# Mutational analysis of a minibinder against glutathione S-transferase

The target was glutathione S-transferase from Gnathostomata.

Target sequence: ATNEDLPLPCAGRCEAIRMLLADQEQEWKEDVVTMELWQKGEHKKLTCLFGQLPKFQDGNVTLYQSNAILRHLARSFGLYGKDQQEAAQLDMVNDGVEDLRLKYAQLIYQNYEAAQLDMVNDGVEDLRLKYAQLIYQNYVSQGRICIGQEISFADYNLVELLRNHLVLAPGCLASFPLLAAYVERVAARPHLHTYLQSTAHRDRPINGNGKQ

Starting binder sequence: SDDDRPITPQDQKIVLFFGGVIPDDPDLAEEMFENMDALQEAIKKGDRKTFNKYMKGVDRVLKRLAQ

This is the structural model for those sequences.
């Protein structure tokens, strides 16, 4: 994938939910709002504070936090493994996705700090190498590659995160061909692929205030 | 001094990145949104001092997430 084909990292916590709903052929209503409108309710509605922080309403249920919403939908659509053992493994994998998200943000900040101390070195290539080490540490060495026979909520969360990383550091998965192939395989699912090529996905605002 | 350095395209790229990494916790997310707004204004004004101040705010949010 090139920068032209992937969203900027400002897709936030809502994007894995959008990917799940699209791949499961669900219709949903979506509003991008400021804080004032965020509290109103509706059936099967995804509300996105500044396009990034989700509230999901489904009849009598109102859920906050992206991973609670993903798990709720996973229970509804059979995206939570075939039994309790697989569900526990998927929870562990998804916790690993959140761990990687935080560690990657910390890596970016550390490299920003280093660049301020050394104005000559811009660490785009250095960041790519450090990111490869982080992936190895968190996924390859610990066996955390998402491997369920059927797609799960954790796959949407992980693929969204990895696609954002590829936007910032193209080639960051070059040392992990199985992971790179995995991202391509999930993104190629017919309904998800259609969504990822849509103007709704490609034209999503870059920053958190909903303005672009 | 560090507070006098010009704003660079790298600074803008970093702000765009952190605008995409929002905590799932609403209180931390609100703090990060406030940091992002201030950073964008600092870029528009060329205000390195304010930029440096709110980048430390990003670090504080990340540290709270790590706890």
């Amino acid at each position: 994938a090139t920068n032209e084909d992937l969203p900027l990292p400002c897709a936030g916590r809502c994007e894995a939910i959008r990917m799940l709903l699209a791949d499961q052929e669900q219709e949903w209503k979506e509003d991008v709002v400021t804080m004032e409108l965020w509290q109103k309710g509706e059936h099967k509605k995804l509300t996105c504070l500044f396009g990034q922080l989700p509230k999901f309403q489904d009849g009598n249920v109102t859920l906050y936090q992206s991973n609670a919403i993903l798990r709720h939908l996973a229970r509804s659509f059979g995206l939570y493994g075939k039994d309790q053992q697989e569900a526990a493994q998927l929870d562990m994998v998804n916790d690993g996705v959140e761990d990687l998200r935080l560690k990657y943000a910390q890596l970016i900040y550390q490299n920003y700090e280093a660049a301020q101390l050394d104005m000559v070195n811009d660490g785009v290539e250095d960041l790519r190498l450090k990111y490869a080490q982080l992936i190895y540490q968190n996924y390859v060495s610990q066996g955390r590659i998402c491997i369920g026979q059927e797609i799960s909520f954790a796959d949407y969360n992980l693929v969204e995160l990895l696609r954002n990383h590829l936007v910032l550091a193209p080639g960051c998965l070059a040392s992990f061909p199985l992971l790179a192939a995995y991202v391509e395989r999930v993104a190629a699912r017919p309904h998800l692929h259609t969504y990822l090529q849509s103007t709704a996905h490609r034209d999503r605002p870059i920053n958190g205030n909903g303005k672009q | 001094s560090d507070d006098d350095r010009p704003i660079t395209p790298q600074d803008q790229k970093i702000v765009l990145f952190f605008g995409g990494v929002i905590p799932d916790d609403p209180d931390l997310a609100e703090e990060m949104f406030e940091n992002m707004d201030a950073l964008q204004e600092a870029i528009k004004k060329g205000d390195r001092k304010t930029f440096n101040k709110y980048m430390k705010g990003v670090d504080r949010v990340l540290k709270r997430l790590a706890q």

All structures and outcomes came from computational prediction of the interface, not from measurement.

## 1. Phe18 to Trp and Leu62 to Ile

In the starting design, the first baseline, binder Phe18 in helix 1 lay against target Ala105, Ile108 and Tyr109, and binder Leu62 in helix 3 also met Ala105. Mutating them to Trp and Ile was predicted to be deleterious. The variant could not be placed reliably, so contacts could not show which mutation was responsible.

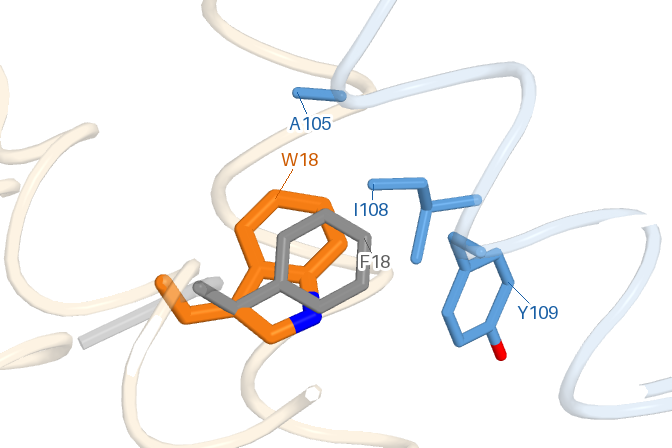
Phe18 to Trp beside target Ala105, Ile108 and Tyr109, with the old side chain gray, the new one orange and target residues blue. Dashes in these pictures mark polar contacts in a single prediction; only those that persist from model to model count as bonds in the text.

## 2. Arg5 to Tyr and Pro23 to Met

Both mutations fell in binder loops, where Arg5 had no stable partner and Pro23 only grazed target Arg13 and Leu53. The pair produced a large predicted loss and an uncertain binding geometry. Removing proline may have loosened its loop, but the sparse original contacts did not explain the result.

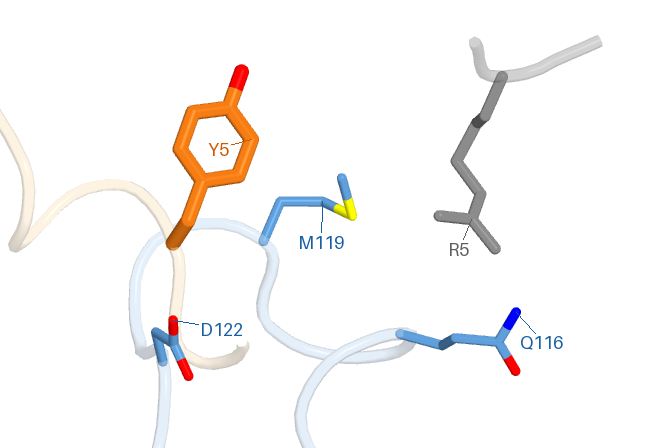
Arg5 to Tyr, overlaid on the baseline pose, near target Gln116, Met119 and Asp122.

## 3. Asp59 to Gly

Binder Asp59 in helix 3 rested against target Tyr109. Its mutation to Gly was predicted to be neutral, and the baseline was unchanged. Gly59 scarcely reached Tyr109, but binder Leu62 now met that ring, while binder Phe17 and Gln40 gained target His165 and Ile206, respectively. These contacts may have offset the missing side chain.

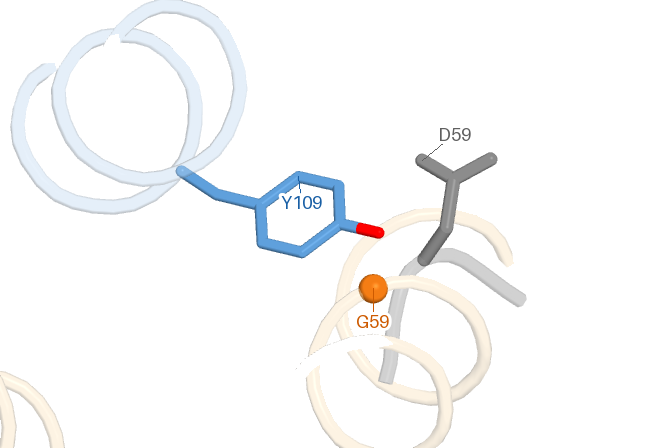
Asp59 to Gly beside target Tyr109.

## 4. Leu62 to Ser

Binder Leu62, which contacted target Ala105, was mutated alone to Ser. This was predicted to be strongly deleterious, and no dependable pose emerged. A small polar side chain probably could not replace leucine's nonpolar packing against the target helix.

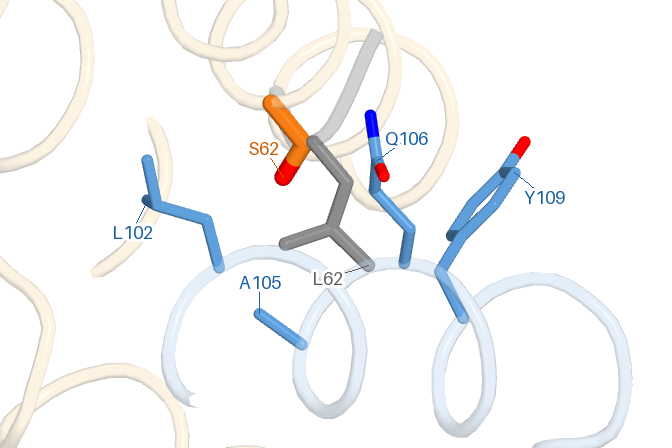
Leu62 to Ser among target Leu102, Ala105, Gln106 and Tyr109.

## 5. Ile22 to Met and Leu62 to Pro

Binder loop residue Ile22 touched target Gln52 and made a backbone hydrogen bond to target Arg13. It became Met, while binder Leu62, against target Ala105, became Pro. A large predicted loss followed, with the binder's placement unresolved. Proline could have distorted helix 3, although its effect was not separated from that of Met22.

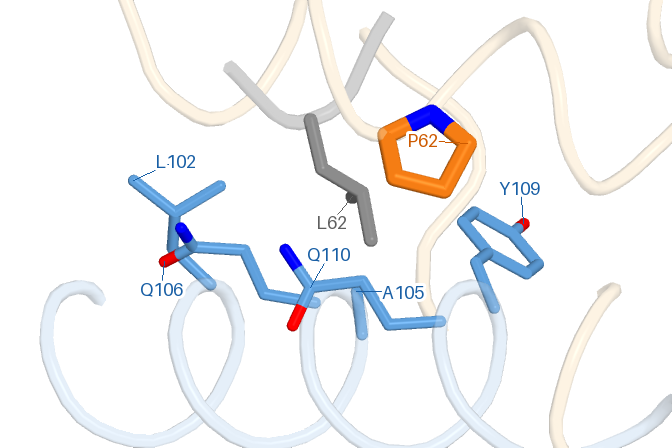
Leu62 to Pro near target Leu102, Ala105, Gln106 and Tyr109.

## 6. Asp24 to His

Binder loop residue Asp24 formed a salt bridge with target Arg13, touched Gln65 and hydrogen-bonded to the backbone and side chain of Ser66. Mutation to His gave no appreciable predicted change and was not retained. The pose shifted, His24 hydrogen-bonded to target Gln65, and binder Lys13 and Ile14 reached target Val167 and Ile108, respectively. One set of contacts apparently compensated for the other.

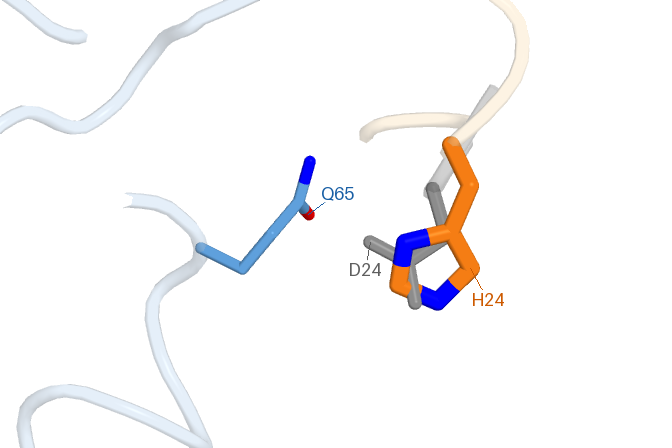
Asp24 to His beside target Gln65, with the old binder overlaid on the new pose.

## 7. Asp37 to Met and Asp59 to Gly

Binder Asp37 in helix 2, which only brushed target Asn209, became Met, and binder Asp59, against target Tyr109, became Gly. The combination was predicted to be strongly beneficial and became the baseline.

In a shifted pose, Met37 settled against target Pro9 and Met35, while Gly59 kept only marginal contact with Tyr109. Binder Lys13 gained target Val167 and Leu168, and binder Ile14 gained target Ile108, whereas binder Asp24 lost contacts with target Arg13, Gln65 and Ser66. Because Gly59 alone had been neutral, the gain probably depended on Met37, whose flexible nonpolar chain suited its hydrophobic partners. Cooperation between the mutations remained possible.

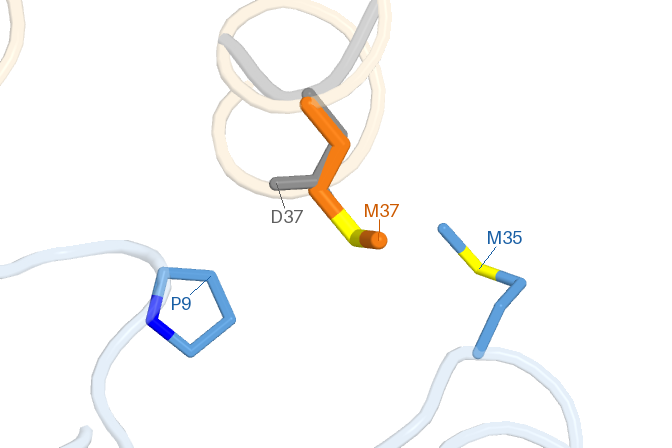
Asp37 to Met beside target Pro9 and Met35, with the old binder overlaid on the new pose.

## 8. Phe18 to Leu and Ala29 to Arg

Binder Phe18, against target Ala105, Ile108 and Tyr109, became Leu, and binder Ala29 in helix 2, just within reach of target Gly51, became Arg. The result was a predicted gain, and both mutations were carried forward. Leu18 kept the same partners, Arg29 contacted target Gln52, and binder Leu62 added a backbone hydrogen bond to target Gln106. Binder Glu30 and Gln40 lost target Trp38 and Ile206, respectively. Arginine's reach toward a polar surface may have helped, but neither mutation was tested alone.

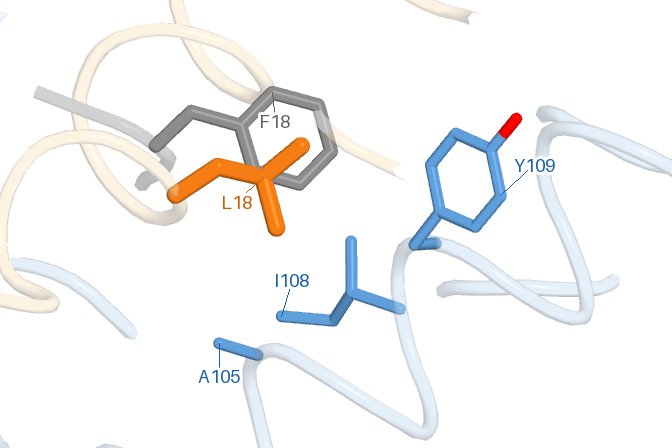
Phe18 to Leu beside target Ala105, Ile108 and Tyr109.

## 9. Gly59 to Tyr

Binder Gly59, in glancing contact with target Tyr109, was mutated to Tyr. The predicted loss was large. Although Tyr59 contacted target Tyr109, Tyr112 and Glu113, binder Leu18 and Met55 both lost Tyr109, and binder Ile14 lost target Ile108. Since Asp and Gly had both been tolerated, the bulky ring probably displaced more useful packing.

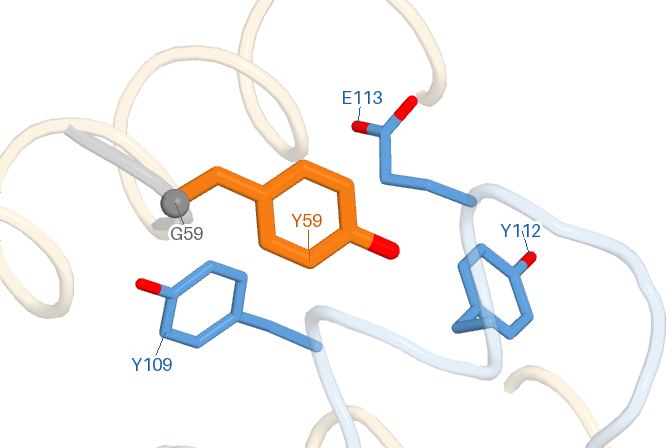
Gly59 to Tyr beside target Tyr109, Tyr112 and Glu113.

## 10. Val21 to Trp and Arg29 to Thr

Binder loop residue Val21 lay against target Leu102, and binder Arg29 against target Gln52. Replacing them with Trp and Thr was predicted to be strongly deleterious. Trp21 met target Arg101 instead, and Thr29 only skimmed target Gly51 and Leu53. Binder Lys13, Phe17 and Leu18 each lost packing, suggesting that one or both mutations disturbed the seating of helix 1.

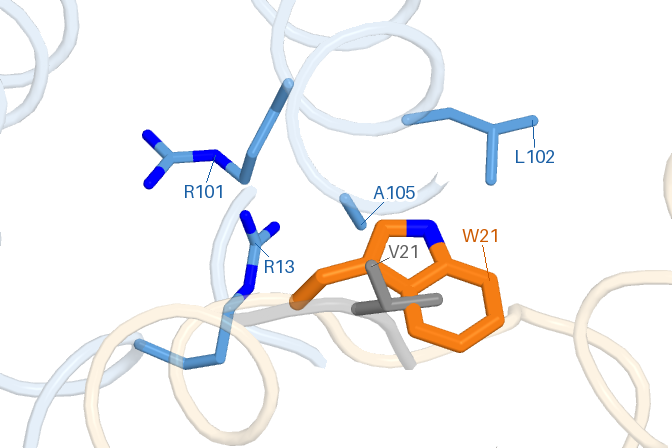
Val21 to Trp near target Arg13, Arg101, Leu102 and Ala105.

## 11. Ile22 to Glu

Binder Ile22, which in this baseline contacted target Gln52, was mutated to Glu. This was predicted to be beneficial, and the variant became the baseline. Glu22 lay against target Gln65 and Ser66 and hydrogen-bonded to both the backbone and side chain of Ser66, as binder Asp24 once had. The carboxylate probably satisfied donors that isoleucine could not. Elsewhere, binder Leu16, Arg29 and Glu30 gained target Asn164, Gln65 and Trp38, respectively, while binder Leu18 lost target Ile108 and Tyr109.

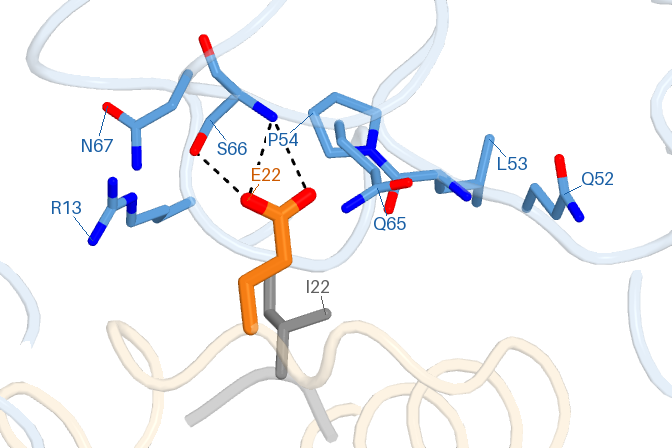
Ile22 to Glu among target Arg13, Gln52, Gln65, Ser66 and Asn67.

## 12. Leu16 to Asp

Binder Leu16 in helix 1 nestled against target Asn164, Ile206 and Asn207. Mutation to Asp brought a large predicted loss and left no trustworthy pose. The likely cost was placing a charge where a nonpolar side chain had covered Ile206.

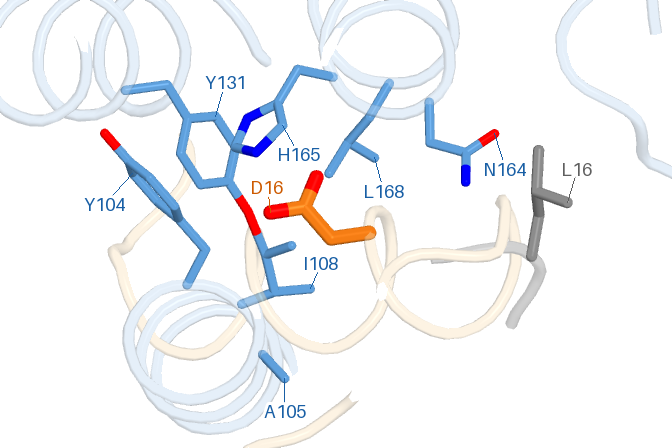
Leu16 to Asp, overlaid on the baseline pose, near target Tyr104, Ile108, Asn164 and His165.

## 13. Asp24 to Glu and Glu41 to Asp

Neither binder Asp24 nor binder Glu41, in helix 2, had a persistent target contact in this baseline. Exchanging their identities was predicted to be neutral, and the baseline stood. Glu24 remained unengaged and Asp41 touched target Met35. Conserving charge at peripheral positions presumably disturbed little.

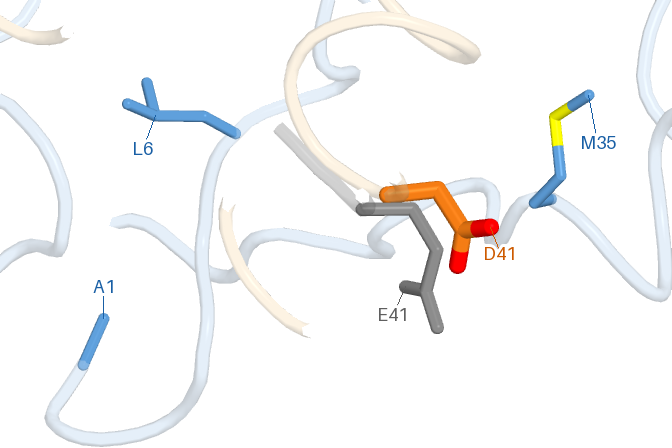
Glu41 to Asp near target Ala1, Leu6 and Met35.

## 14. Leu62 to Asp

Binder Leu62 now contacted target Ala105, Gln106 and Tyr109, with a backbone hydrogen bond to Gln106. Its mutation to Asp was predicted to be strongly deleterious. Asp62 hardly reached those residues, and a new salt bridge between binder Glu22 and target Arg13 did not rescue the variant. As with Ser, a short polar side chain seemed unable to supply the packing needed here.

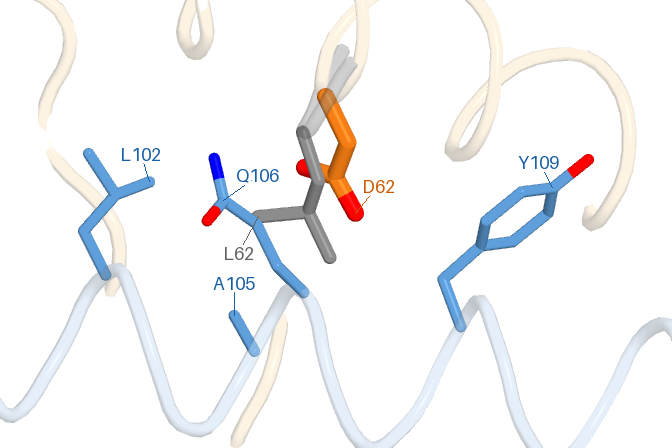
Leu62 to Asp among target Leu102, Ala105, Gln106 and Tyr109.

## 15. Phe17 to Val and Asn52 to Glu

Binder Phe17 in helix 1 sat among target Tyr104, Ala105, Ile108, Leu161, Asn164 and His165, whereas binder Asn52 in helix 3 lightly touched target Tyr112 and Gln116. Mutating them to Val and Glu gave a large predicted loss, without a well-defined complex. Valine probably underfilled the ring's pocket, though a contribution from Glu52 could not be excluded.

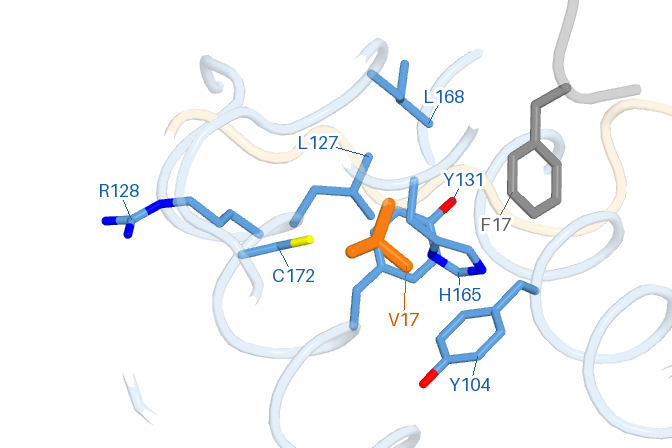
Phe17 to Val, overlaid on the baseline pose, near target Tyr104, Tyr131, His165 and Leu168.

## 16. Arg29 to Lys and Glu34 to Tyr

In binder helix 2, Arg29 contacted target Gln52 and Gln65, and Glu34 touched and hydrogen-bonded to target Trp38. Mutation to Lys and Tyr yielded neither a predicted gain nor a loss and was not retained. Lys29 only grazed target Leu53 and Gln65, while Tyr34 lay against target Met35 and Trp38. Added aromatic packing may have balanced the weakened polar contacts.

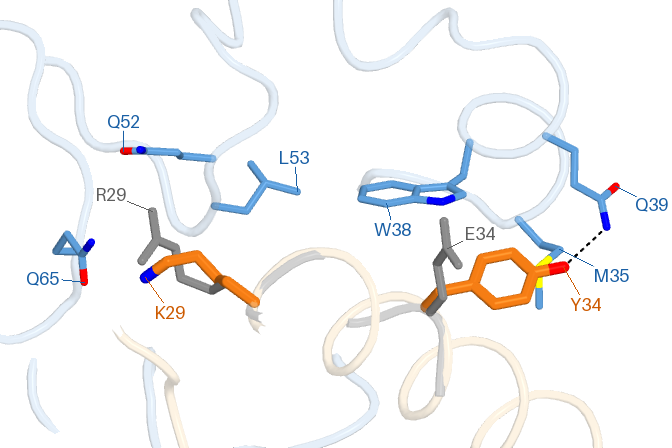
Glu34 to Tyr and Arg29 to Lys near target Met35, Trp38, Gln52 and Gln65.

## The best design and the target's preferences

The baseline established in trial 11 ranked highest, with a confidently modelled interface and a large predicted gain over the start. It carried Phe18 to Leu, Ile22 to Glu, Ala29 to Arg, Asp37 to Met and Asp59 to Gly.

Final binder sequence: SDDDRPITPQDQKIVLFLGGVEPDDPDLREEMFENMMALQEAIKKGDRKTFNKYMKGVGRVLKRLAQ

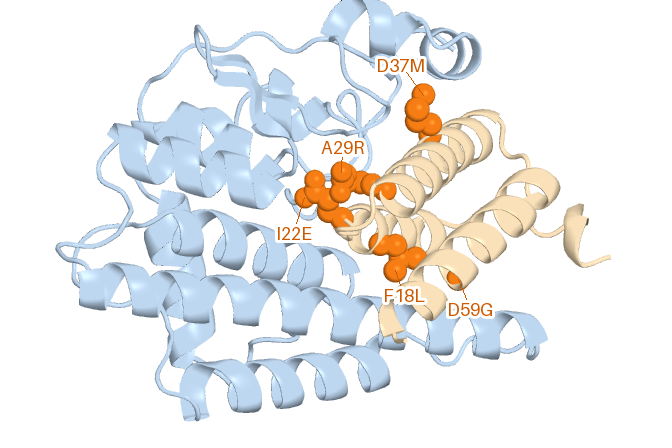
The final complex, with the target pale blue, the binder pale orange and side chains that differ from the start as orange spheres.

The predictions favored hydrophobic side chains on all three binder helices. In helix 1, Leu16 covered target Ile206 and the Phe17 ring occupied the pocket around target Tyr104, Ile108 and His165, while Leu sufficed at position 18. In helix 2, Met37 met target Met35 and Trp38. In helix 3, Leu62 lay across target Ala105, Gln106 and Tyr109. Binder Phe33, Phe51, Met55 and Leu65 added nonpolar contacts but were never varied.

At the polar patch, the predictions favored Glu at binder position 22, accepting hydrogen bonds from target Ser66, and, less certainly, a long basic side chain at position 29 near target Gln52 and Gln65. They disfavored Asp at binder position 16, short polar or acidic residues at 62, and a bulky ring at 59, where a small residue appeared to leave room for neighboring side chains to reach target Tyr109.